Biochemist: I want to understand what makes a small helical protein a better binder for eL20, a protein of the archaeal large ribosomal subunit. The chain we're using may be only one domain of it. Here are the two sequences.
Target, eL20: MKAFEVSGQFIESHRKWQPFALEVAAADESAAKEKTLALMGSRHKVKRKNIQIVVVKSLRVEEVTDHAVRHMLEAKK
Starting binder, 77 residues: SEEEEERELEEILERLVSIVRGYIEAGEIEEASRLARFVLRRLERRFSPSMRRRIRRMRRRMARLLAEAEEEARRRQ

Computed backbone of the complex, before any changes:
Amino acid sequence: MKAFEVSGQFIESHRKWQPFALEVAAADESAAKEKTLALMGSRHKVKRKNIQIVVVKSLRVEEVTDHAVRHMLEAKK
Amino acid sequence: SEEEEERELEEILERLVSIVRGYIEAGEIEEASRLARFVLRRLERRFSPSMRRRIRRMRRRMARLLAEAEEEARRRQ
């Protein structure tokens, strides 16, 4: 289990593209991308075609700020 | 290692250039500009100080690309 920051932009109906950045816990970059698409779809009700991922950056545990992500990393040594 | 971090950064920067050029070709110059600024700022925060020169160089490259695209767009009006 690793931590990633995933960032890029998304667009909702009748709006401009908006930037996003979020942290996820995942096994690898591919899983991090998929989890991000699911989270963005759930949070913003946007389809995958309206989400553009630009950055997937691995994070050290001390760099993680999201409480849930940090908890997941600490629970799985 | 610094070598792994450098390779990771270079891959992200190559992806950013490709996406920015795609948006410019589609006439989305303001969106490309916002995306470039957002991503480069995130990279500055997430990568070690030793990578700042590469990020600054990319920021200058993006500024040139976007300025050139804006000028060309005006001439086509």
How does the starting design sit?

Structural biologist: Two binder helices and the loop after them face the target. Helix 1 runs along the target's strand at Val54 to Lys57: the binder's Ile12 sits on Val55, Ile19 on Gln52 and Val54, and Glu8 pairs with Lys57. Helix 2 reaches the target's loop at Lys16 to Phe20, where the binder's Phe38 rests on Pro19 and Phe20. Farther along, the binder's Arg42 and Arg46 form salt bridges with the target's Glu5. Keep in mind that structures and outcomes alike are computed here, not measured.

Biochemist: Then let's take the edits in turn, each judged against the best design so far, the template. Give me a call on Arg15Ile, in helix 1: keep, cut, or indifferent? The arginine only grazes the target's Ile53 and Val54.

Structural biologist: Cut; predicted binding worsens, and the template stays as it is. The model doesn't settle on a position for Ile15. Such slight contacts don't really explain the loss, though giving up a positive charge may contribute.

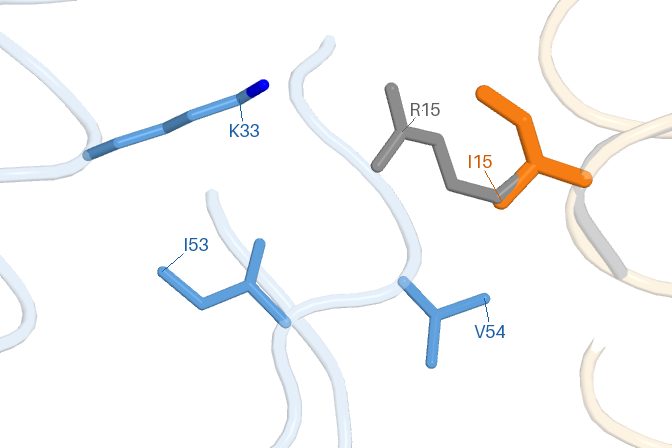
Arg15Ile laid onto the earlier design's pose, with the old side chain in gray, the new one in orange, and the target's Lys33, Ile53 and Val54 in blue. In every panel, a dashed line is a polar contact in that particular model; the discussion ignores those that don't recur across predictions.

Biochemist: Next, a pair in helix 2. Is binding gained or reduced with Leu35Ile plus Arg46Gly? Leu35 lies against the target's Gln9 and Val54. Arg46 packs against Glu5 and Leu59 and forms salt bridges with Glu5 and Glu23.

Structural biologist: Reduced, according to the model, so neither edit is carried forward. Neither new residue has a reliable placement. Glycine has no side chain to replace arginine's charge or packing, which may matter, but this round can't separate the two edits.

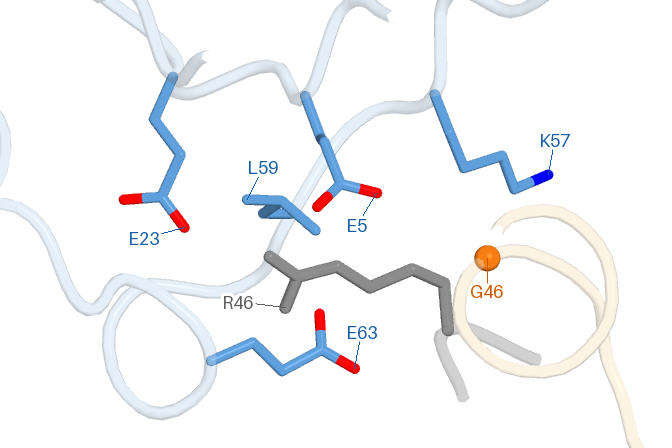
Arg46Gly, shown with the target's Glu5, Glu23, Lys57, Leu59 and Glu63.

Biochemist: Let's isolate that position. Is the Arg46Ser variant worth synthesizing if my goal is tighter binding? It puts the same salt bridges and packing at stake.

Structural biologist: No, it's predicted to bind worse, and Arg46 stays. Ser46 has no dependable contacts in the model. Serine is short and uncharged, so it probably can't replace either the salt bridges or the packing.

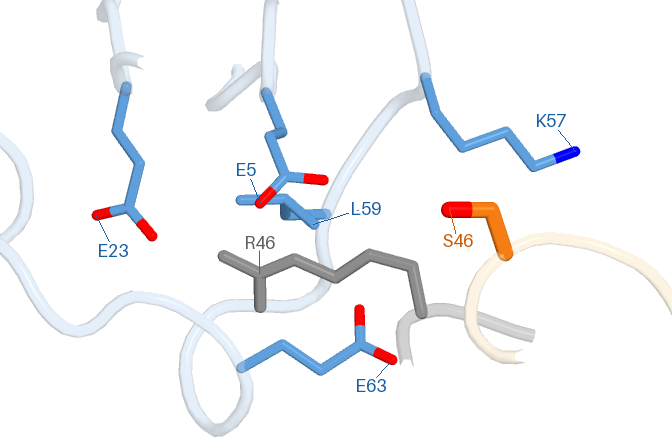
Arg46Ser, shown with the target's Glu5, Glu23, Lys57, Leu59 and Glu63.

Biochemist: Back to helix 1. Give me a call on Ile19Ser: keep, cut, or indifferent? Ile19 packs against the target's Gln52 and Val54.

Structural biologist: Cut; the model expects weaker binding, and the template is unchanged. Where Ser19 would point is unclear. The likely cost is nonpolar surface, since serine is smaller and polar.

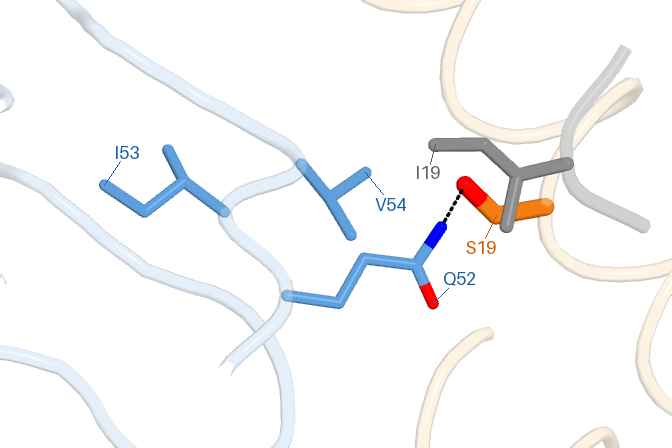
Ile19Ser, shown with the target's Gln52, Ile53 and Val54.

Biochemist: Now one edit in each helix. Is binding gained or reduced with Leu16Val plus Phe38Met? Leu16, in helix 1, makes slight contact with the target's Val54, while Phe38, in helix 2, covers Pro19 and Phe20.

Structural biologist: Reduced, by prediction, so both original residues stay. Neither replacement is placed with confidence. Both edits change the shape of a nonpolar side chain, which may disturb the fit, but I can't say which one does the harm.

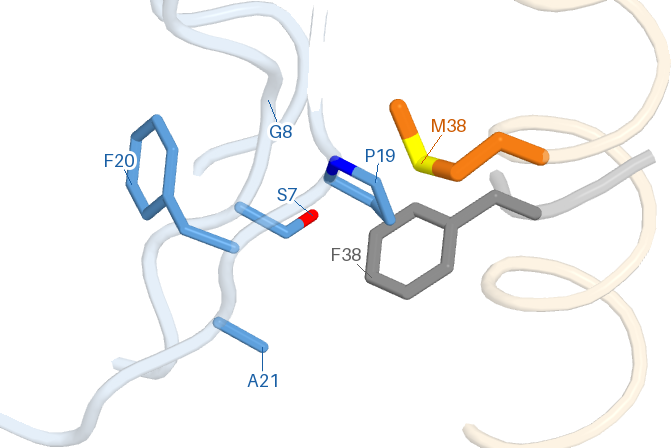
Phe38Met, shown with the target's Ser7, Gly8, Pro19, Phe20 and Ala21.

Biochemist: A gentler change at position 19, then. Is the Ile19Val variant worth synthesizing if I want tighter binding? The isoleucine still has Gln52 and Val54 to cover.

Structural biologist: Probably not; predicted binding looks about the same, so the template keeps Ile19. Val19's own contacts are uncertain. Valine is only slightly smaller and still nonpolar, which plausibly explains why so little changes.

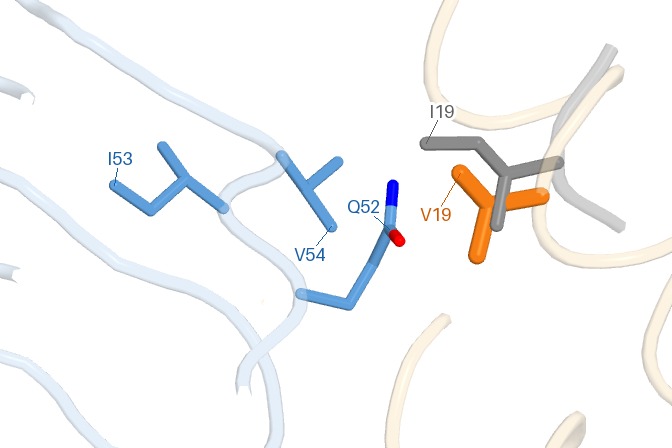
Ile19Val, shown with the target's Gln52, Ile53 and Val54.

Biochemist: On to the loop after helix 2. Give me a call on Phe47His: keep, cut, or indifferent? Phe47 packs against the target's Lys57.

Structural biologist: Cut; predicted binding worsens, and Phe47 remains. The histidine has no well-defined position. It is a smaller, more polar ring, so it probably offers less nonpolar surface to the lysine's carbon chain.

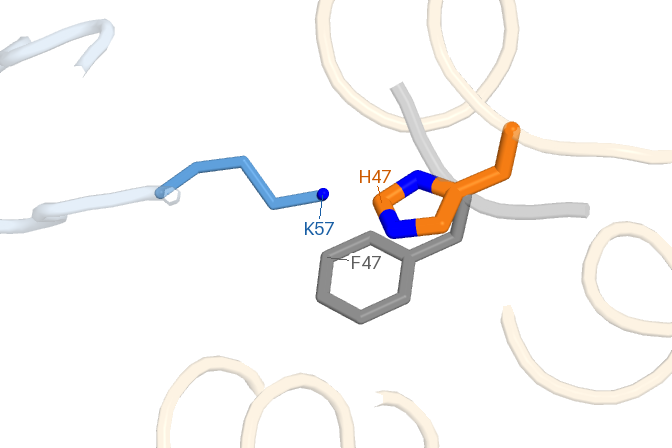
Phe47His, shown with the target's Lys57.

Biochemist: Near the start of helix 1, Glu8 has mixed surroundings. It forms a salt bridge with the target's Lys57, packs against it, and hydrogen-bonds to the backbone of Ser58, but it also sits close to Glu29, another negative charge. Is binding gained or reduced with Glu8Asn?

Structural biologist: Gained, and by a wide margin in the model. Glu8Asn joins the template. Asn8 hydrogen-bonds to the backbone of the target's Val56, and the binder's Glu5 now packs on Lys57. Relief from the repulsion at Glu29 may help, but that's only a partial explanation: the binder's Glu11 now sits near Glu29, and contacts from Glu31, Leu35 and Arg42 are lost.

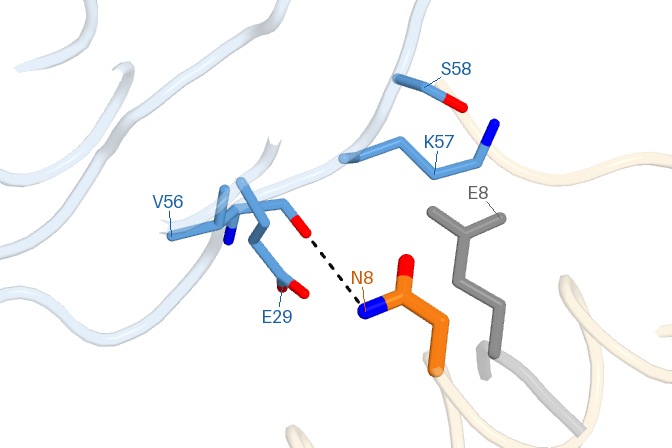
Glu8Asn, shown with the target's Glu29, Val56, Lys57 and Ser58.

Biochemist: In this new template, Arg15 packs on the target's Val54 and hydrogen-bonds to its backbone, though it lies near Lys33, a like charge. Arg42, in helix 2, forms a salt bridge with the target's Glu5. Is the Arg15Ile plus Arg42Val variant worth synthesizing for tighter binding?

Structural biologist: No, it's predicted to bind far worse, and both arginines stay. Neither new side chain has a trustworthy pose. Neither can form the polar contacts its arginine made, which is a likely cost, but the two effects can't be separated here.

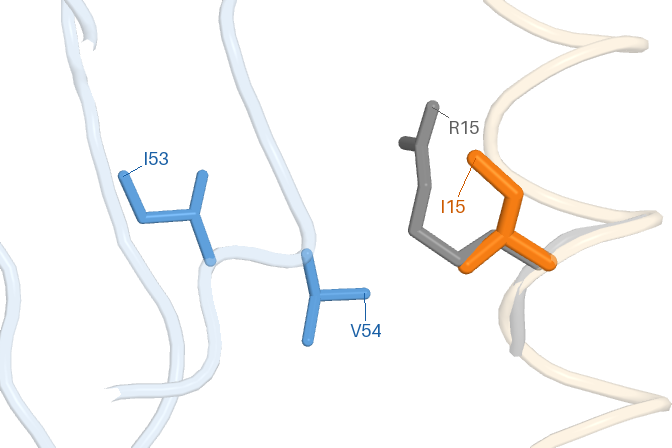
Arg15Ile laid onto the earlier design's pose, shown with the target's Ile53 and Val54.

Biochemist: Let's try the reverse swap, nonpolar to charged. Give me a call on Ile12Arg: keep, cut, or indifferent? Ile12, in helix 1, packs against the target's Val55.

Structural biologist: Cut; the model expects much weaker binding, and Ile12 stays. The arginine isn't confidently placed. A charged side chain is probably a poor substitute for a nonpolar one beside a valine.

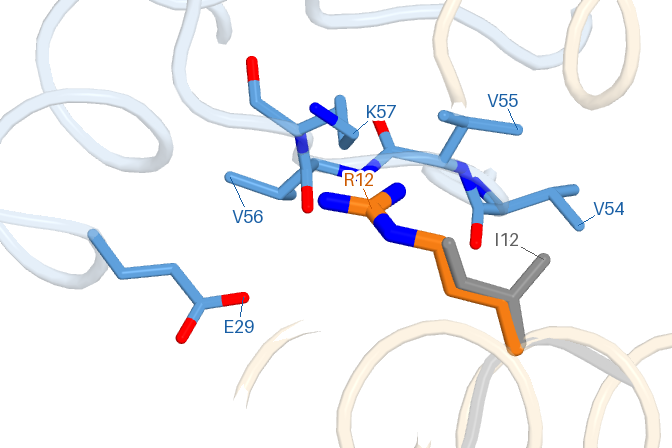
Ile12Arg laid onto the earlier design's pose, shown with the target's Glu29, Val54, Val55, Val56 and Lys57.

Biochemist: Phe38 now covers the target's Ser7, Gly8, Pro19 and Phe20. Is binding gained or reduced with Phe38Tyr, which keeps the ring and adds a hydroxyl?

Structural biologist: Reduced, and heavily, by prediction, so Phe38 stays. Tyr38 hydrogen-bonds to the backbone of the target's Phe20 but keeps packing only on Pro19. The binder's Glu31 picks up Trp17, while its Glu5 loses Lys57. The added polar group probably suits this nonpolar contact poorly, and the new hydrogen bond doesn't make up for it.

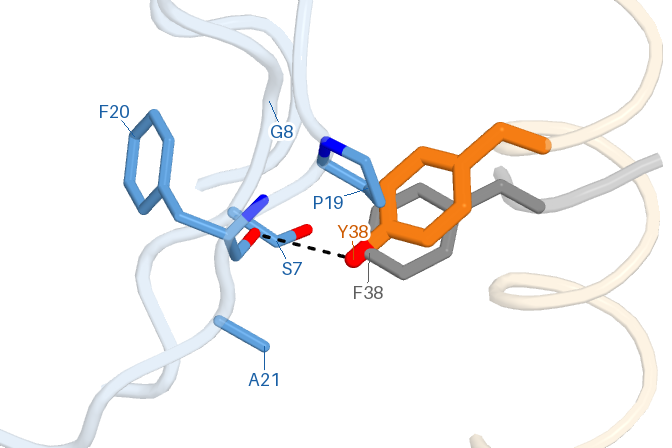
Phe38Tyr, shown with the target's Ser7, Gly8, Pro19, Phe20 and Ala21.

Biochemist: Two edits in helix 2 this time: Glu31Arg and Phe38Leu. Glu31 lightly touches the target's Lys16 and Trp17, and Phe38 has the same broad contact as before. Is this variant worth synthesizing if tighter binding is the goal?

Structural biologist: No, it probably binds far worse, and the template doesn't change. The model commits to neither new side chain. Arginine would bring a positive charge near Lys16, and leucine lacks the aromatic ring. Either could hurt, and this round doesn't say which does.

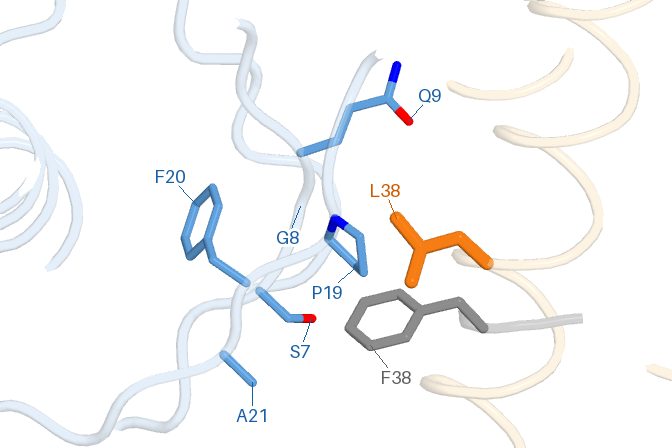
Phe38Leu, shown with the target's Ser7, Gly8, Gln9, Pro19, Phe20 and Ala21.

Biochemist: Glu11, in helix 1, sits near the target's Glu29, like charge facing like. Give me a call on Glu11Ala: keep, cut, or indifferent?

Structural biologist: Cut; predicted binding worsens sharply, so Glu11 stays. Ala11 makes no lasting contact with the target. The contacts don't explain this result, since removing a like charge should help if anything.

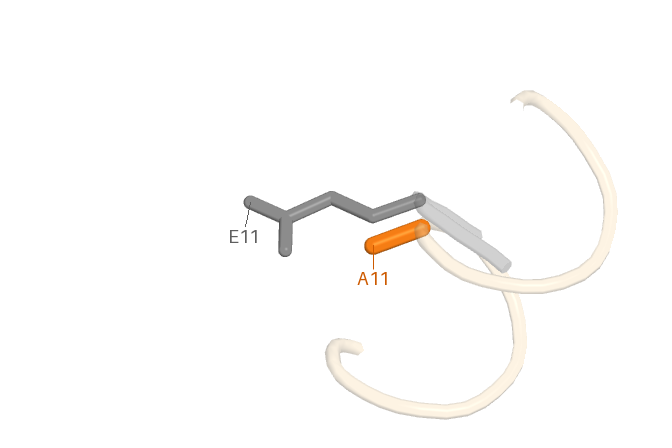
Glu11Ala, with no target residue close enough to be drawn.

Biochemist: Then Arg42 by itself. Is binding gained or reduced with Arg42Ala, given the salt bridge to the target's Glu5?

Structural biologist: Reduced, by a large margin in the model, and the arginine is kept. Ala42 has no clear contacts of its own. With this edit made alone, the lost salt bridge is the likeliest reason.

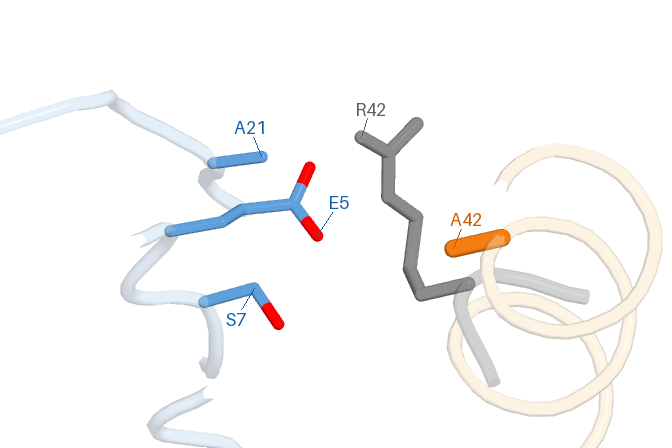
Arg42Ala, shown with the target's Glu5, Ser7 and Ala21.

Biochemist: What if the replacement at 42 is polar, with a second edit beside it in helix 2? Arg42 has its salt bridge, and Leu43 packs on the target's Val55. Is the Arg42Gln plus Leu43Asp variant worth synthesizing for tighter binding?

Structural biologist: No, the prediction is far weaker binding, so neither edit is adopted. Both new side chains are poorly resolved in the model. Glutamine has no charge to offer Glu5, and aspartate puts one beside a valine. Both probably cost something, in shares we can't assign.

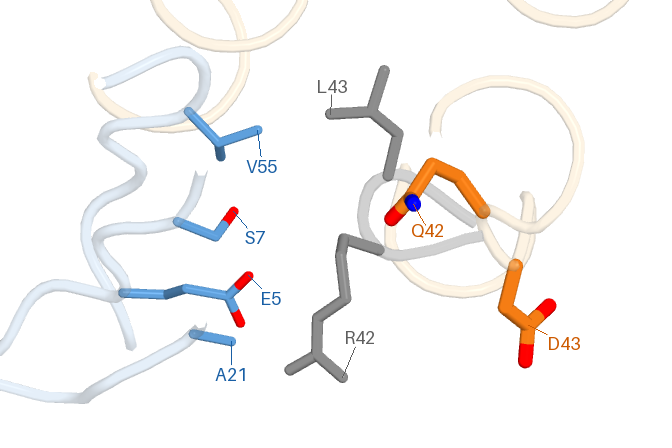
Arg42Gln and Leu43Asp laid onto the earlier design's pose, shown with the target's Glu5, Ser7, Ala21 and Val55.

Biochemist: Position 19 again, in the current template, where Ile19 packs on the target's Gln52. Give me a call on Ile19Gln: keep, cut, or indifferent?

Structural biologist: Cut; binding is predicted to be far worse, and Ile19 stays. Gln19 still packs on Gln52 and even gains a hydrogen bond to the target's Gln9, while the binder's Tyr23 moves onto Trp17. More contacts don't mean a better prediction here, perhaps because a polar side chain is costly at this spot.

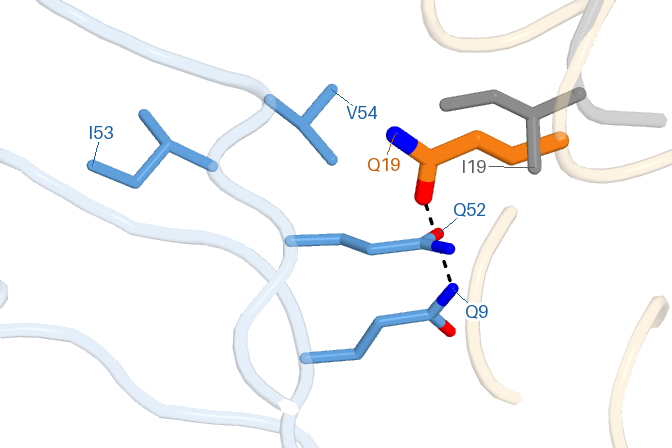
Ile19Gln, shown with the target's Gln9, Gln52, Ile53 and Val54.

Biochemist: Another pair: Arg21Glu in helix 1 and Arg46Leu in helix 2. Arg21 has no steady contact with the target. Arg46 has its salt bridges to Glu5 and Glu23, packs on Glu5 and Leu59, and hydrogen-bonds to the backbone of Glu63. Is binding gained or reduced?

Structural biologist: Gained, in the model's view, and both edits enter the template. Glu21 still touches nothing firmly. Leu46 gives up the salt bridges but packs on the target's Glu5 and Lys57. Leucine's nonpolar bulk may make up for the lost charge, as serine's small side chain could not, but Arg21Glu may deserve some of the credit.

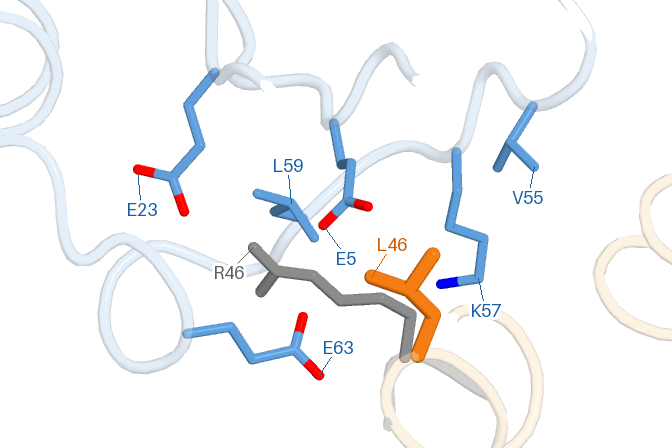
Arg46Leu, shown with the target's Glu5, Glu23, Val55, Lys57, Leu59 and Glu63.

Biochemist: Tyr23, near the end of helix 1, hydrogen-bonds to the target's Gln9. Is the Tyr23Asn variant worth synthesizing if my goal is tighter binding?

Structural biologist: Yes, likely worth it; predicted binding improves, and Tyr23Asn is carried forward. Asn23 keeps the hydrogen bond to Gln9 with a smaller side chain. That may let its neighbors settle: the binder's Leu16 now packs on Val54, Glu28 hydrogen-bonds to Trp17, and Glu31 packs on Lys16. Phe38 loses only its contact with Ser7.

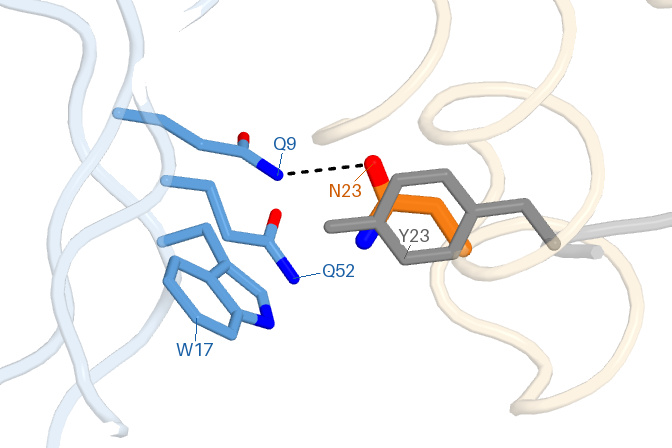
Tyr23Asn, shown with the target's Gln9, Trp17 and Gln52.

Biochemist: So where does that leave the design?

Structural biologist: This is the best of the set, predicted to bind far better than the start. It carries Glu8Asn, Arg21Glu, Tyr23Asn and Arg46Leu.
Final binder: SEEEEERNLEEILERLVSIVEGNIEAGEIEEASRLARFVLRRLERLFSPSMRRRIRRMRRRMARLLAEAEEEARRRQ

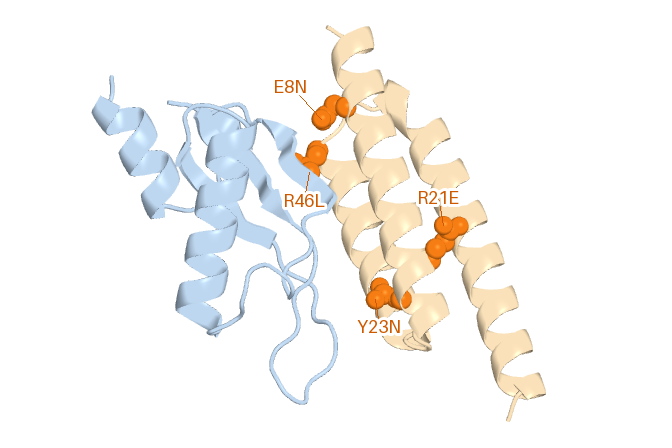
The whole final complex, with the target in pale blue, the binder in pale orange, and the side chains that differ from the start as orange spheres.

Biochemist: What does this target want from a binder, then?

Structural biologist: Along the strand at Val54 to Lys57, the predictions favor nonpolar side chains. Position 12 should stay nonpolar rather than charged, and position 19 accepts isoleucine or valine but not serine or glutamine. Leu43 probably belongs here too, though it was only tested alongside another edit. In the loop, Phe47 is favored over histidine.

At Pro19 and Phe20, keep phenylalanine at 38. Tyrosine alone is predicted to be much worse, and methionine and leucine also fail, though each came with a second edit.

Near the target's Glu5, keep arginine at 42, since losing it to alanine is costly. Position 46 is less strict: leucine does well in a paired edit, while serine alone does not.

At the polar spots, small asparagines are favored: at 23, where one keeps the bond to Gln9, and at 8, where the benefit is large but only partly explained. Leave Glu11 and Arg15 alone, even though their contacts don't fully show why. Above all, avoid putting polar or charged groups where the binder meets the target through nonpolar surface, even when they promise a new hydrogen bond.